Scientist: This site poses a mixed problem: greasy residues lie beside arginines and a lysine, with a few acids close by. A binder has to cover the oily surface without bringing its own positive charge against the target's. The target is a ParE-like toxin domain-containing protein from a bacterial type II toxin-antitoxin system, and the binder is an antibody Fv. Residues are numbered sequentially along each chain.
Target: MIWAPVVTPLFHRRKKKASRSLQEAIDAAVRMILADPLIGTPKVGVLKGVRVFKFTHQELEYLVAYRLEIQKRLIRLLAVGPHENFYRDLQRRTTAG
Starting design: VH: EVQLVESGGGLVQPGGSLRLSCAASGFTLSDYFMSWVRQAPGKGLEWVSVIFLGGNTHYADSVKGRFTISRHNSKNTLYLQMNSLRAEDTAVYYCARPGAKNNVWGQGTTVTVSS VL: DIVMTQSPSFLSASVGDRVTITCRASQGVIYMPVAWYQQKPGKAPKLLIYANSNLYSGVPSRFSGSGSGTEFTLTISSLQPEDFATYYCQQSSYSSPPTFGQGTKLEIK

Here is the predicted structure of the unmutated complex.
Amino acid sequence: MIWAPVVTPLFHRRKKKASRSLQEAIDAAVRMILADPLIGTPKVGVLKGVRVFKFTHQELEYLVAYRLEIQKRLIRLLAVGPHENFYRDLQRRTTAG
Amino acid sequence: EVQLVESGGGLVQPGGSLRLSCAASGFTLSDYFMSWVRQAPGKGLEWVSVIFLGGNTHYADSVKGRFTISRHNSKNTLYLQMNSLRAEDTAVYYCARPGAKNNVWGQGTTVTVSS
Amino acid sequence: DIVMTQSPSFLSASVGDRVTITCRASQGVIYMPVAWYQQKPGKAPKLLIYANSNLYSGVPSRFSGSGSGTEFTLTISSLQPEDFATYYCQQSSYSSPPTFGQGTKLEIK
Repeated sequence: MIWAPVVTPLFHRRKKKASRSLQEAIDAAVRMILADPLIGTPKVGVLKGVRVFKFTHQELEYLVAYRLEIQKRLIRLLAVGPHENFYRDLQRRTTAG
Repeated sequence: EVQLVESGGGLVQPGGSLRLSCAASGFTLSDYFMSWVRQAPGKGLEWVSVIFLGGNTHYADSVKGRFTISRHNSKNTLYLQMNSLRAEDTAVYYCARPGAKNNVWGQGTTVTVSS
Repeated sequence: DIVMTQSPSFLSASVGDRVTITCRASQGVIYMPVAWYQQKPGKAPKLLIYANSNLYSGVPSRFSGSGSGTEFTLTISSLQPEDFATYYCQQSSYSSPPTFGQGTKLEIK
């Protein structure tokens, strides 16, 4: 499958702040997205075009937001973090861009 | 119930042409990536082609320029047009909806290329 | 293209045995997704493991996958009679067309 991952600065910073075990869980989540780019839940409204994949690590829920750029064959990794406030923060950043 | 059913296989001479069909039911085919995978007798699996949601296509080097993947959305059917067939194209051809959560394969259709 | 090489190509084992099948990629790619399929004679392949270590829905928990970089494994912790089949790994990295390993035929001893 020809989808190149693009790691945004925000995604990189959030992953780098995570513990080693959470970093490994985030890497596993990215592999799942690359194995099946449609796996994330598509969002609507202001987040139209964004997909969100949920995973559990140590009994906590985490989200990965990404965009499929079909014409460029890219998977843009937008953000990763705990479920709480994730969508509110993501909405602010996508509407500012 | 989600199903994929291939058809159109048969015996064909080298240099000939054949079109395979894959009828999808239980889902809208154009909402997914769809692929063809083949298996020569007694051999392993070989990926052949994929079509993306936007209609972009990719092919294995062994079939590029000879095979064309396409779909007809109102018929919910995937196609593989095979031209300039060779003996080494002899295989069971599977259509598949690849995916981690919804992985679906047909039962295959057999293509035999022989003099 | 990335070549996936399985070992062993053939394996004879008894019900109850622990079995490990290895797949080696000719080169490593960051975030390389690897899947494992089971195929019985005359049937289409069935997905067992996706994205290296994730169990596909409905697959028994005796199946597990691991690995990253260039080396990937499928393990069956206690063989059952229905597990005798041919197993294939597949990579789907962005730098190569999807490619399958040559297969591992698992036979009853």

Colleague: One caution covers everything that follows: the structures and the binding verdicts alike are computed predictions, and none has been measured.

Scientist: Start with G to D at position 99 in VH and Y to S at position 31 in VL. How does that mutant do?

Colleague: It is computed to be strongly unfavorable, so the start stays the best design so far. VL Y31, in CDR-L1, hydrogen-bonds to target K15 and lies against D27, V30, R31 and L34. With both edits, the model no longer settles on a reliable interface. I infer that small S cannot replace the broad ring, but D99, set near the target's acidic D36, may share the blame.

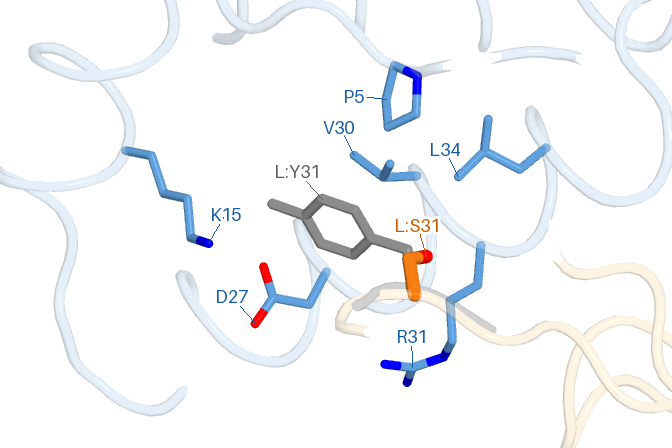
VL Y31S laid onto the earlier design's pose, near target K15, D27, V30, R31 and L34, with the old side chain gray, the new one orange and the target blue. These views use one predicted model apiece and draw its polar contacts as dashes; the text counts only contacts that most of the models share.

Scientist: Next, F to L at position 33 and L to F at position 53 in VH, with N to P at position 52 and Y to R at position 94 in VL?

Colleague: This mutant is predicted to impair binding, and the start is kept. VL Y94, in CDR-L3, covers target W3, A4 and P5. R94 still reaches W3 and A4 and hydrogen-bonds to the backbone of K72 and R73, but its positive charge sits close to R73's, which I infer is a cost. In VH, F53 gains W3, L68 and I70, while L33 loses P37 and L38. P52 merely grazes R31, as N52 did. The four effects can't be separated.

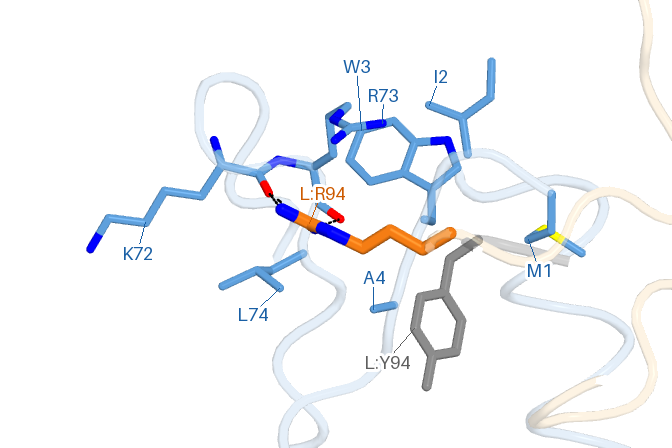
VL Y94R beside target W3, A4, K72 and R73.

Scientist: What about F to L at position 33 and F to S at position 52 in VH, plus Y to R at position 31 and Y to F at position 94 in VL?

Colleague: Binding is predicted to be impaired badly, and again the start stands. VH F33 rests on target W3, P37 and L38, and F52, in CDR-H2, on W3. VL Y31 and Y94 hold the surfaces already described. No dependable interface is predicted for the mutant, so its new contacts can't be read. A plausible reason is the loss of aromatic surface at several positions at once, with no single edit identified.

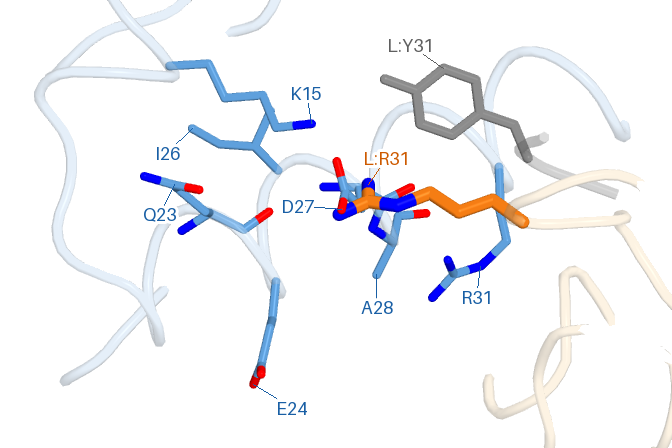
VL Y31R laid onto the earlier design's pose, near target K15, D27 and R31.

Scientist: Now two edits in CDR-H2 of VH: F to L at position 52 and H to E at position 58?

Colleague: That pair is computed to be favorable, and both edits carry forward as the best design so far. L52 keeps W3 and adds target I70 and R73. H58 touched I2 and hydrogen-bonded to R73; E58 gives up I2 but forms a salt bridge with R73. Opposite charges attract, so E suits this spot, I infer, though L52 may contribute too.

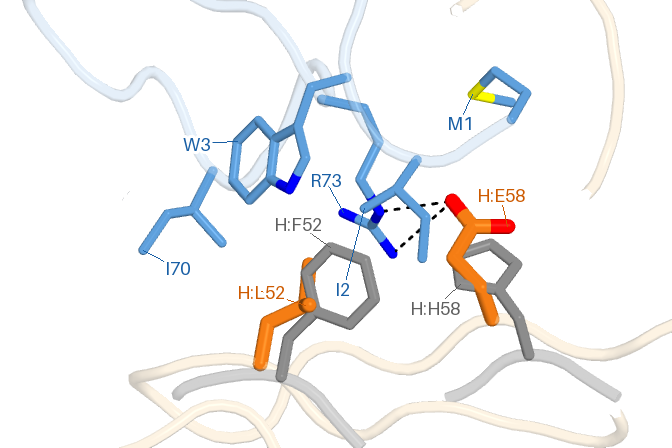
VH F52L and H58E near target W3, I70 and R73.

Scientist: From there, N to S at position 56 and K to V at position 101 in VH?

Colleague: No real change is predicted, so N56 and K101 stay. S56 gains a hydrogen bond to target R73, where N56 only brushed I70, Q71 and R73. V101, in CDR-H3, settles against I39, which K101 touched lightly along with D36. The contacts look a little better, yet the prediction doesn't move, and they don't say why.

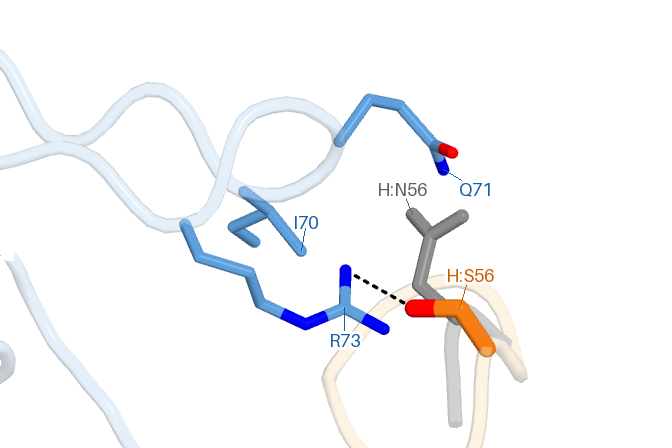
VH N56S near target I70, Q71 and R73.

Scientist: And V to F at position 50, E to K at position 58 and G to F at position 99 in VH, with I to A at position 30 in VL?

Colleague: The mutant is computed to be strongly unfavorable and is dropped. E58 holds the salt bridge with target R73; K58 would set positive against positive, the likeliest harm by inference. G99 only skims D36, while V50 and VL I30 have no steady target contact. The predicted interface is lost as a whole, so F50, F99 and A30 can't be cleared or blamed.

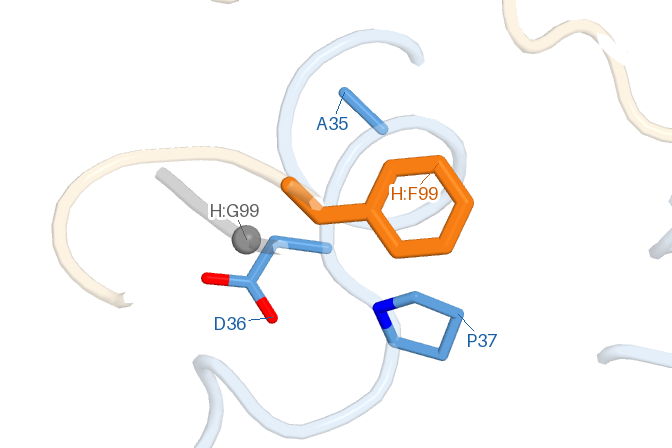
VH G99F laid onto the earlier design's pose, near target A35, D36 and P37.

Scientist: Try D to S at position 31, V to L at position 50 and T to N at position 57 in VH, with A to D at position 51 in VL?

Colleague: A severe loss of binding is predicted, and the best design so far is unchanged. VL A51, in CDR-L2, nestles against target R31 and M32. In VH, D31 grazes L38, T57 grazes R73, and V50 doesn't steadily touch the target. No trustworthy placement comes out for the mutant. D51 would bring charge to greasy M32 but also an opposite charge to R31, so the contacts don't explain the result.

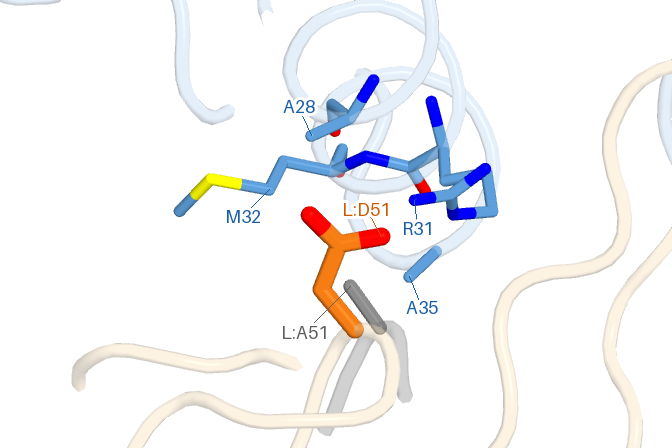
VL A51D laid onto the earlier design's pose, near target R31 and M32.

Scientist: How about V to K at position 50, L to Y at position 53 and K to Y at position 101 in VH, with P to Y at position 33 in VL?

Colleague: This one is computed to be strongly unfavorable as well, and nothing is carried forward. VH L53 covers target L38 and I70, K101 lightly meets D36 and I39, and VL P33 sits on L34 and A35. The model can't place the mutant dependably. Larger side chains may crowd these surfaces, but that is only an inference, and K50 is a further suspect.

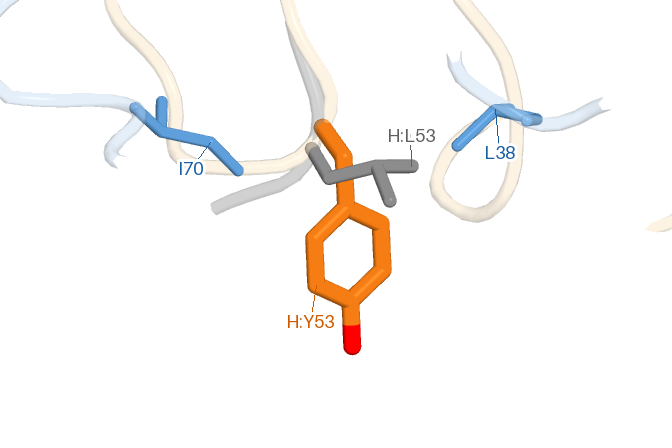
VH L53Y laid onto the earlier design's pose, near target L38 and I70.

Scientist: Then L to K at position 52 in VH and P to I at position 98 in VL?

Colleague: The mutant is predicted to impair binding, so L52 and P98 remain. K52 keeps target W3 but loses I70, and its positive charge lies close to R73, which probably hurts. In VL, I98 only skims M1, where P98 rested firmly. VH N56 picks up a hydrogen bond to I70's backbone, evidently too little to compensate. The two edits aren't separated.

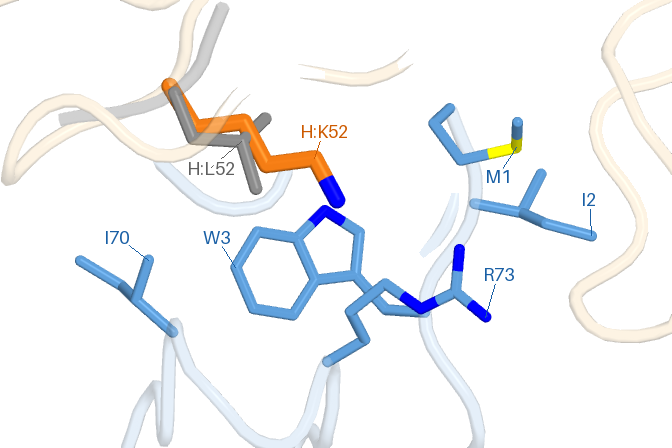
VH L52K near target W3, I70 and R73.

Scientist: Next, G to D at position 54 in VH and V to Y at position 29 in VL?

Colleague: Together they are predicted to improve binding, and both join the best design so far. G54 had no steady target contact; D54 now touches I70. Y29 just brushes L34. VL I30 gains D27 and a backbone hydrogen bond to R31, while VH L52 loses W3. I infer that a negative charge suits this arginine-rich site, though no salt bridge is predicted for D54 and Y29 may matter.

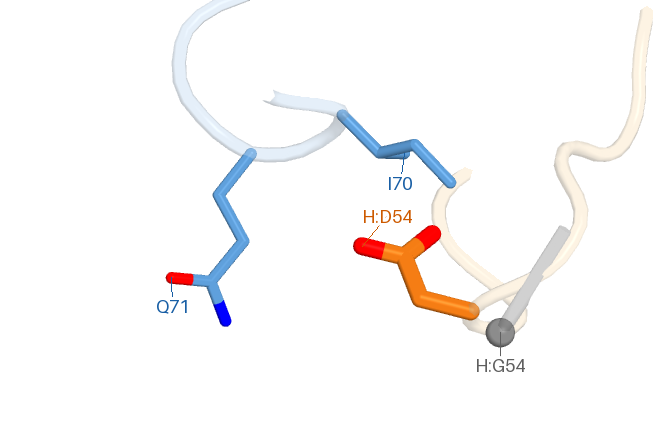
VH G54D near target I70 and Q71.

Scientist: Now E to D at position 58 in VH, with Y to G at position 29, Y to F at position 31 and S to T at position 95 in VL?

Colleague: Computed binding is essentially level, so the best design so far keeps its residues. D58 retains the salt bridge with target R73 but loses the side-chain packing. F31 gives up the hydrogen bond to K15, yet keeps D27, V30 and L34 and adds P5. That suggests the ring matters more than the hydroxyl at VL 31, although offsetting effects are possible. G29 loses its slight touch on L34, and position 95 has no steady contact either way.

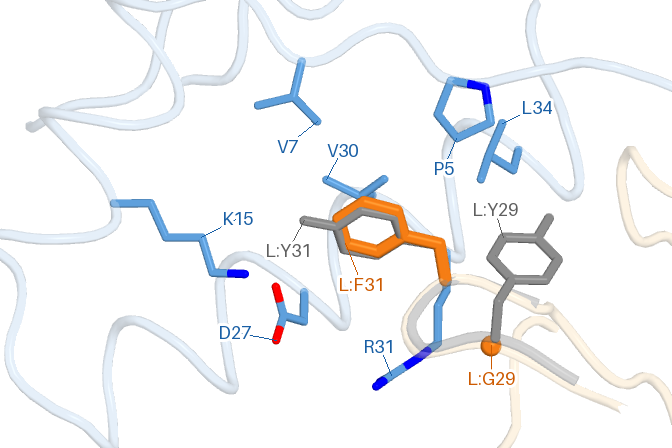
VL Y31F and Y29G near target P5, K15, D27, V30 and L34.

Scientist: What of D to E at position 31, L to W at position 53 and K to M at position 101 in VH, with I to L at position 30 in VL?

Colleague: It is computed to be strongly unfavorable, and the best design so far holds. On paper W53 gains, covering target W3, P37, L38 and L68 where L53 met I70. Elsewhere in VH, F33 loses L38, L52 loses I70, and M101 keeps I39 but not K101's backbone hydrogen bond to D36. E31 still only grazes L38, and VL L30 drops D27. These losses seem too modest to explain so large a drop.

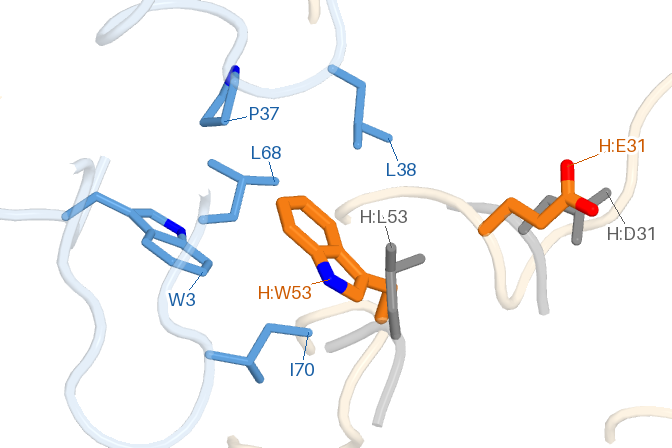
VH L53W and D31E near target W3, P37, L38, L68 and I70.

Scientist: And D to T at position 54 with G to H at position 99, both in VH?

Colleague: The pair is predicted to impair binding, so D54 and G99 stay. T54 still touches target I70, and H99 gains a hydrogen bond to D36 and contact with L38. More contacts, then, but a poorer prediction. Losing D54's negative charge is a possible reason; the contacts alone don't settle it.

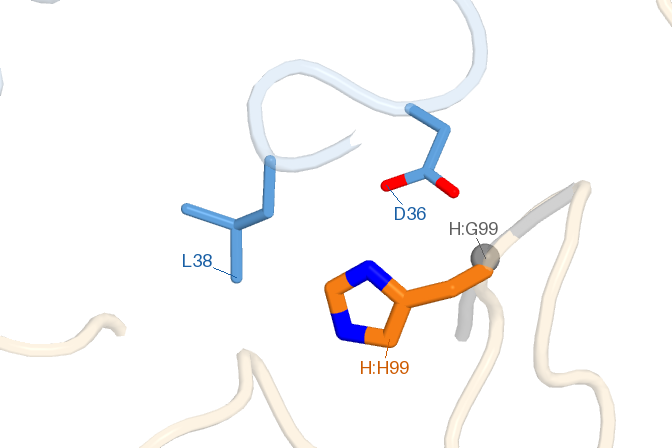
VH G99H near target D36 and L38.

Scientist: Then N to S at position 56 in VH, with I to K at position 30, Y to F at position 50 and S to G at position 95 in VL?

Colleague: This combination is computed to be favorable, and all four edits carry forward. S56 hydrogen-bonds to target R73, a sensible polar match, I infer. Yet the same edit brought no change alongside V101, so it can't take sole credit. K30 loses D27 and sits near K15's like charge, which looks unhelpful. F50 keeps its ring on M32, and position 95 still has no steady contact.

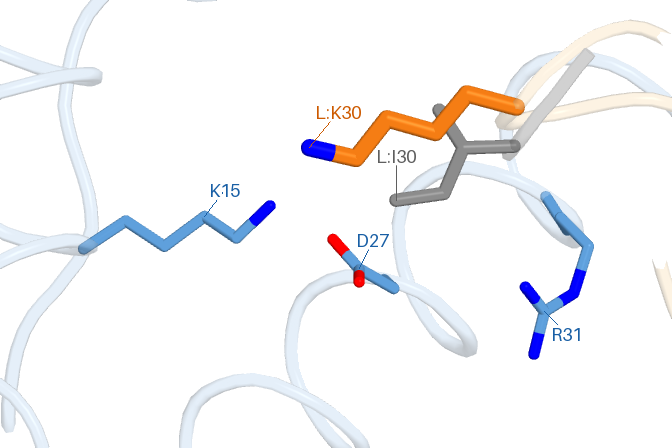
VL I30K near target K15, D27 and R31.

Scientist: Next, D to R at position 54 in VH and S to W at position 96 in VL?

Colleague: It is predicted to impair binding, and D54 and S96 are kept. D54 touches target I70 and hydrogen-bonds to Q71; R54 holds neither. VH L52 also loses W3, and S56 loses its bond to R73. W96 does gain I2. Positive charge near R73 is a likely cost, though W96 may play a part.

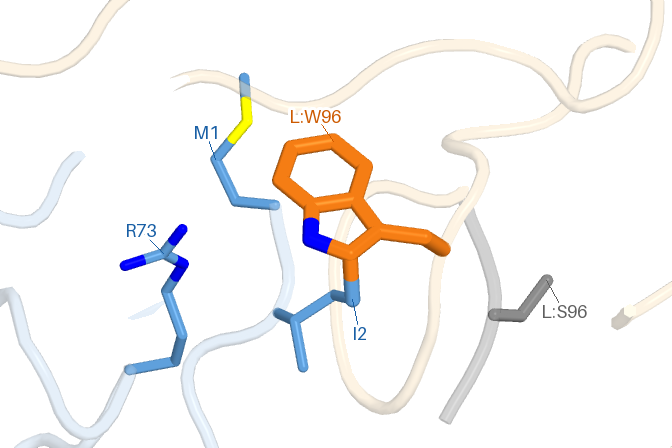
VL S96W with the old binder laid onto the new pose, near target M1, I2 and R73.

Scientist: And D to A at position 54 in VH with G to S at position 95 in VL?

Colleague: That mutant is computed to be unfavorable too, so D54 and G95 remain. A54 has no steady hold on target I70 or Q71, while VL Y94 gains W3. Position 95 touches nothing steadily with either residue, so losing D54's polar, charged group is the likelier reason, though not an isolated one.

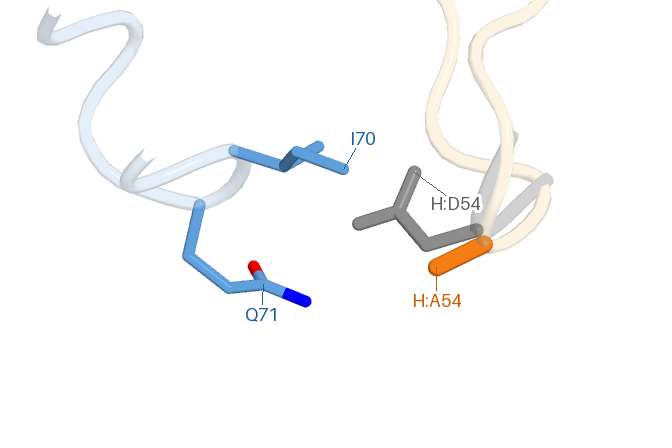
VH D54A near target I70 and Q71.

Scientist: Which design stands at the end?

Colleague: The one with L52, D54, S56 and E58 in VH, and Y29, K30, F50 and G95 in VL. It is predicted to bind far better than the start, with a confidently modelled interface.
Final design: VH: EVQLVESGGGLVQPGGSLRLSCAASGFTLSDYFMSWVRQAPGKGLEWVSVILLDGSTEYADSVKGRFTISRHNSKNTLYLQMNSLRAEDTAVYYCARPGAKNNVWGQGTTVTVSS VL: DIVMTQSPSFLSASVGDRVTITCRASQGYKYMPVAWYQQKPGKAPKLLIFANSNLYSGVPSRFSGSGSGTEFTLTISSLQPEDFATYYCQQSSYGSPPTFGQGTKLEIK

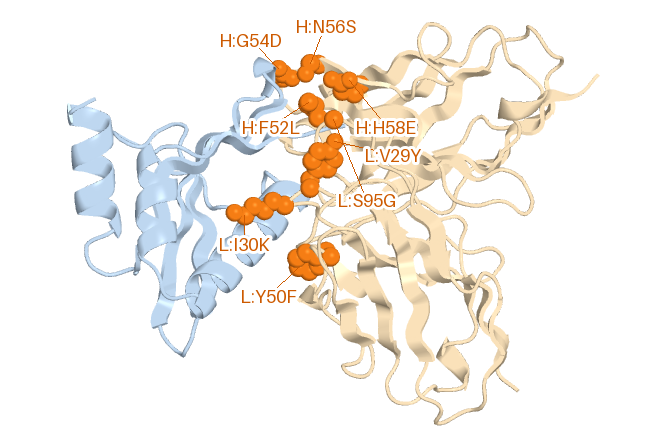
The whole final complex, with the target pale blue, the binder pale orange, and side chains that differ from the start as orange spheres.

Scientist: So what does this target want from a binder?

Colleague: The predictions favor greasy cover flanked by negative charge. In VH, F33 and L53 cover W3, P37, L38 and I70, and L52 spans W3, I70 and R73. An acid at 58 pairs with R73, D54 meets I70 and Q71, and S56 adds a hydrogen bond to R73. A100 contributes a backbone hydrogen bond to D36.

In VL, position 31 wants an aromatic ring: Y and F come out level, while S and R appear only in failed combinations. A ring at 50 covers M32, P33 rests on L34 and A35, and Y94 on A4 and P5.

What to avoid is chiefly positive charge near R73: K52, K58 and R54 in VH and R94 in VL all sit in losing mutants. Bulkier aromatics at VH 53 and every replacement of G99 also fare poorly, even where contacts increase. Most of these edits came in groups, so treat each as a lean, not a rule.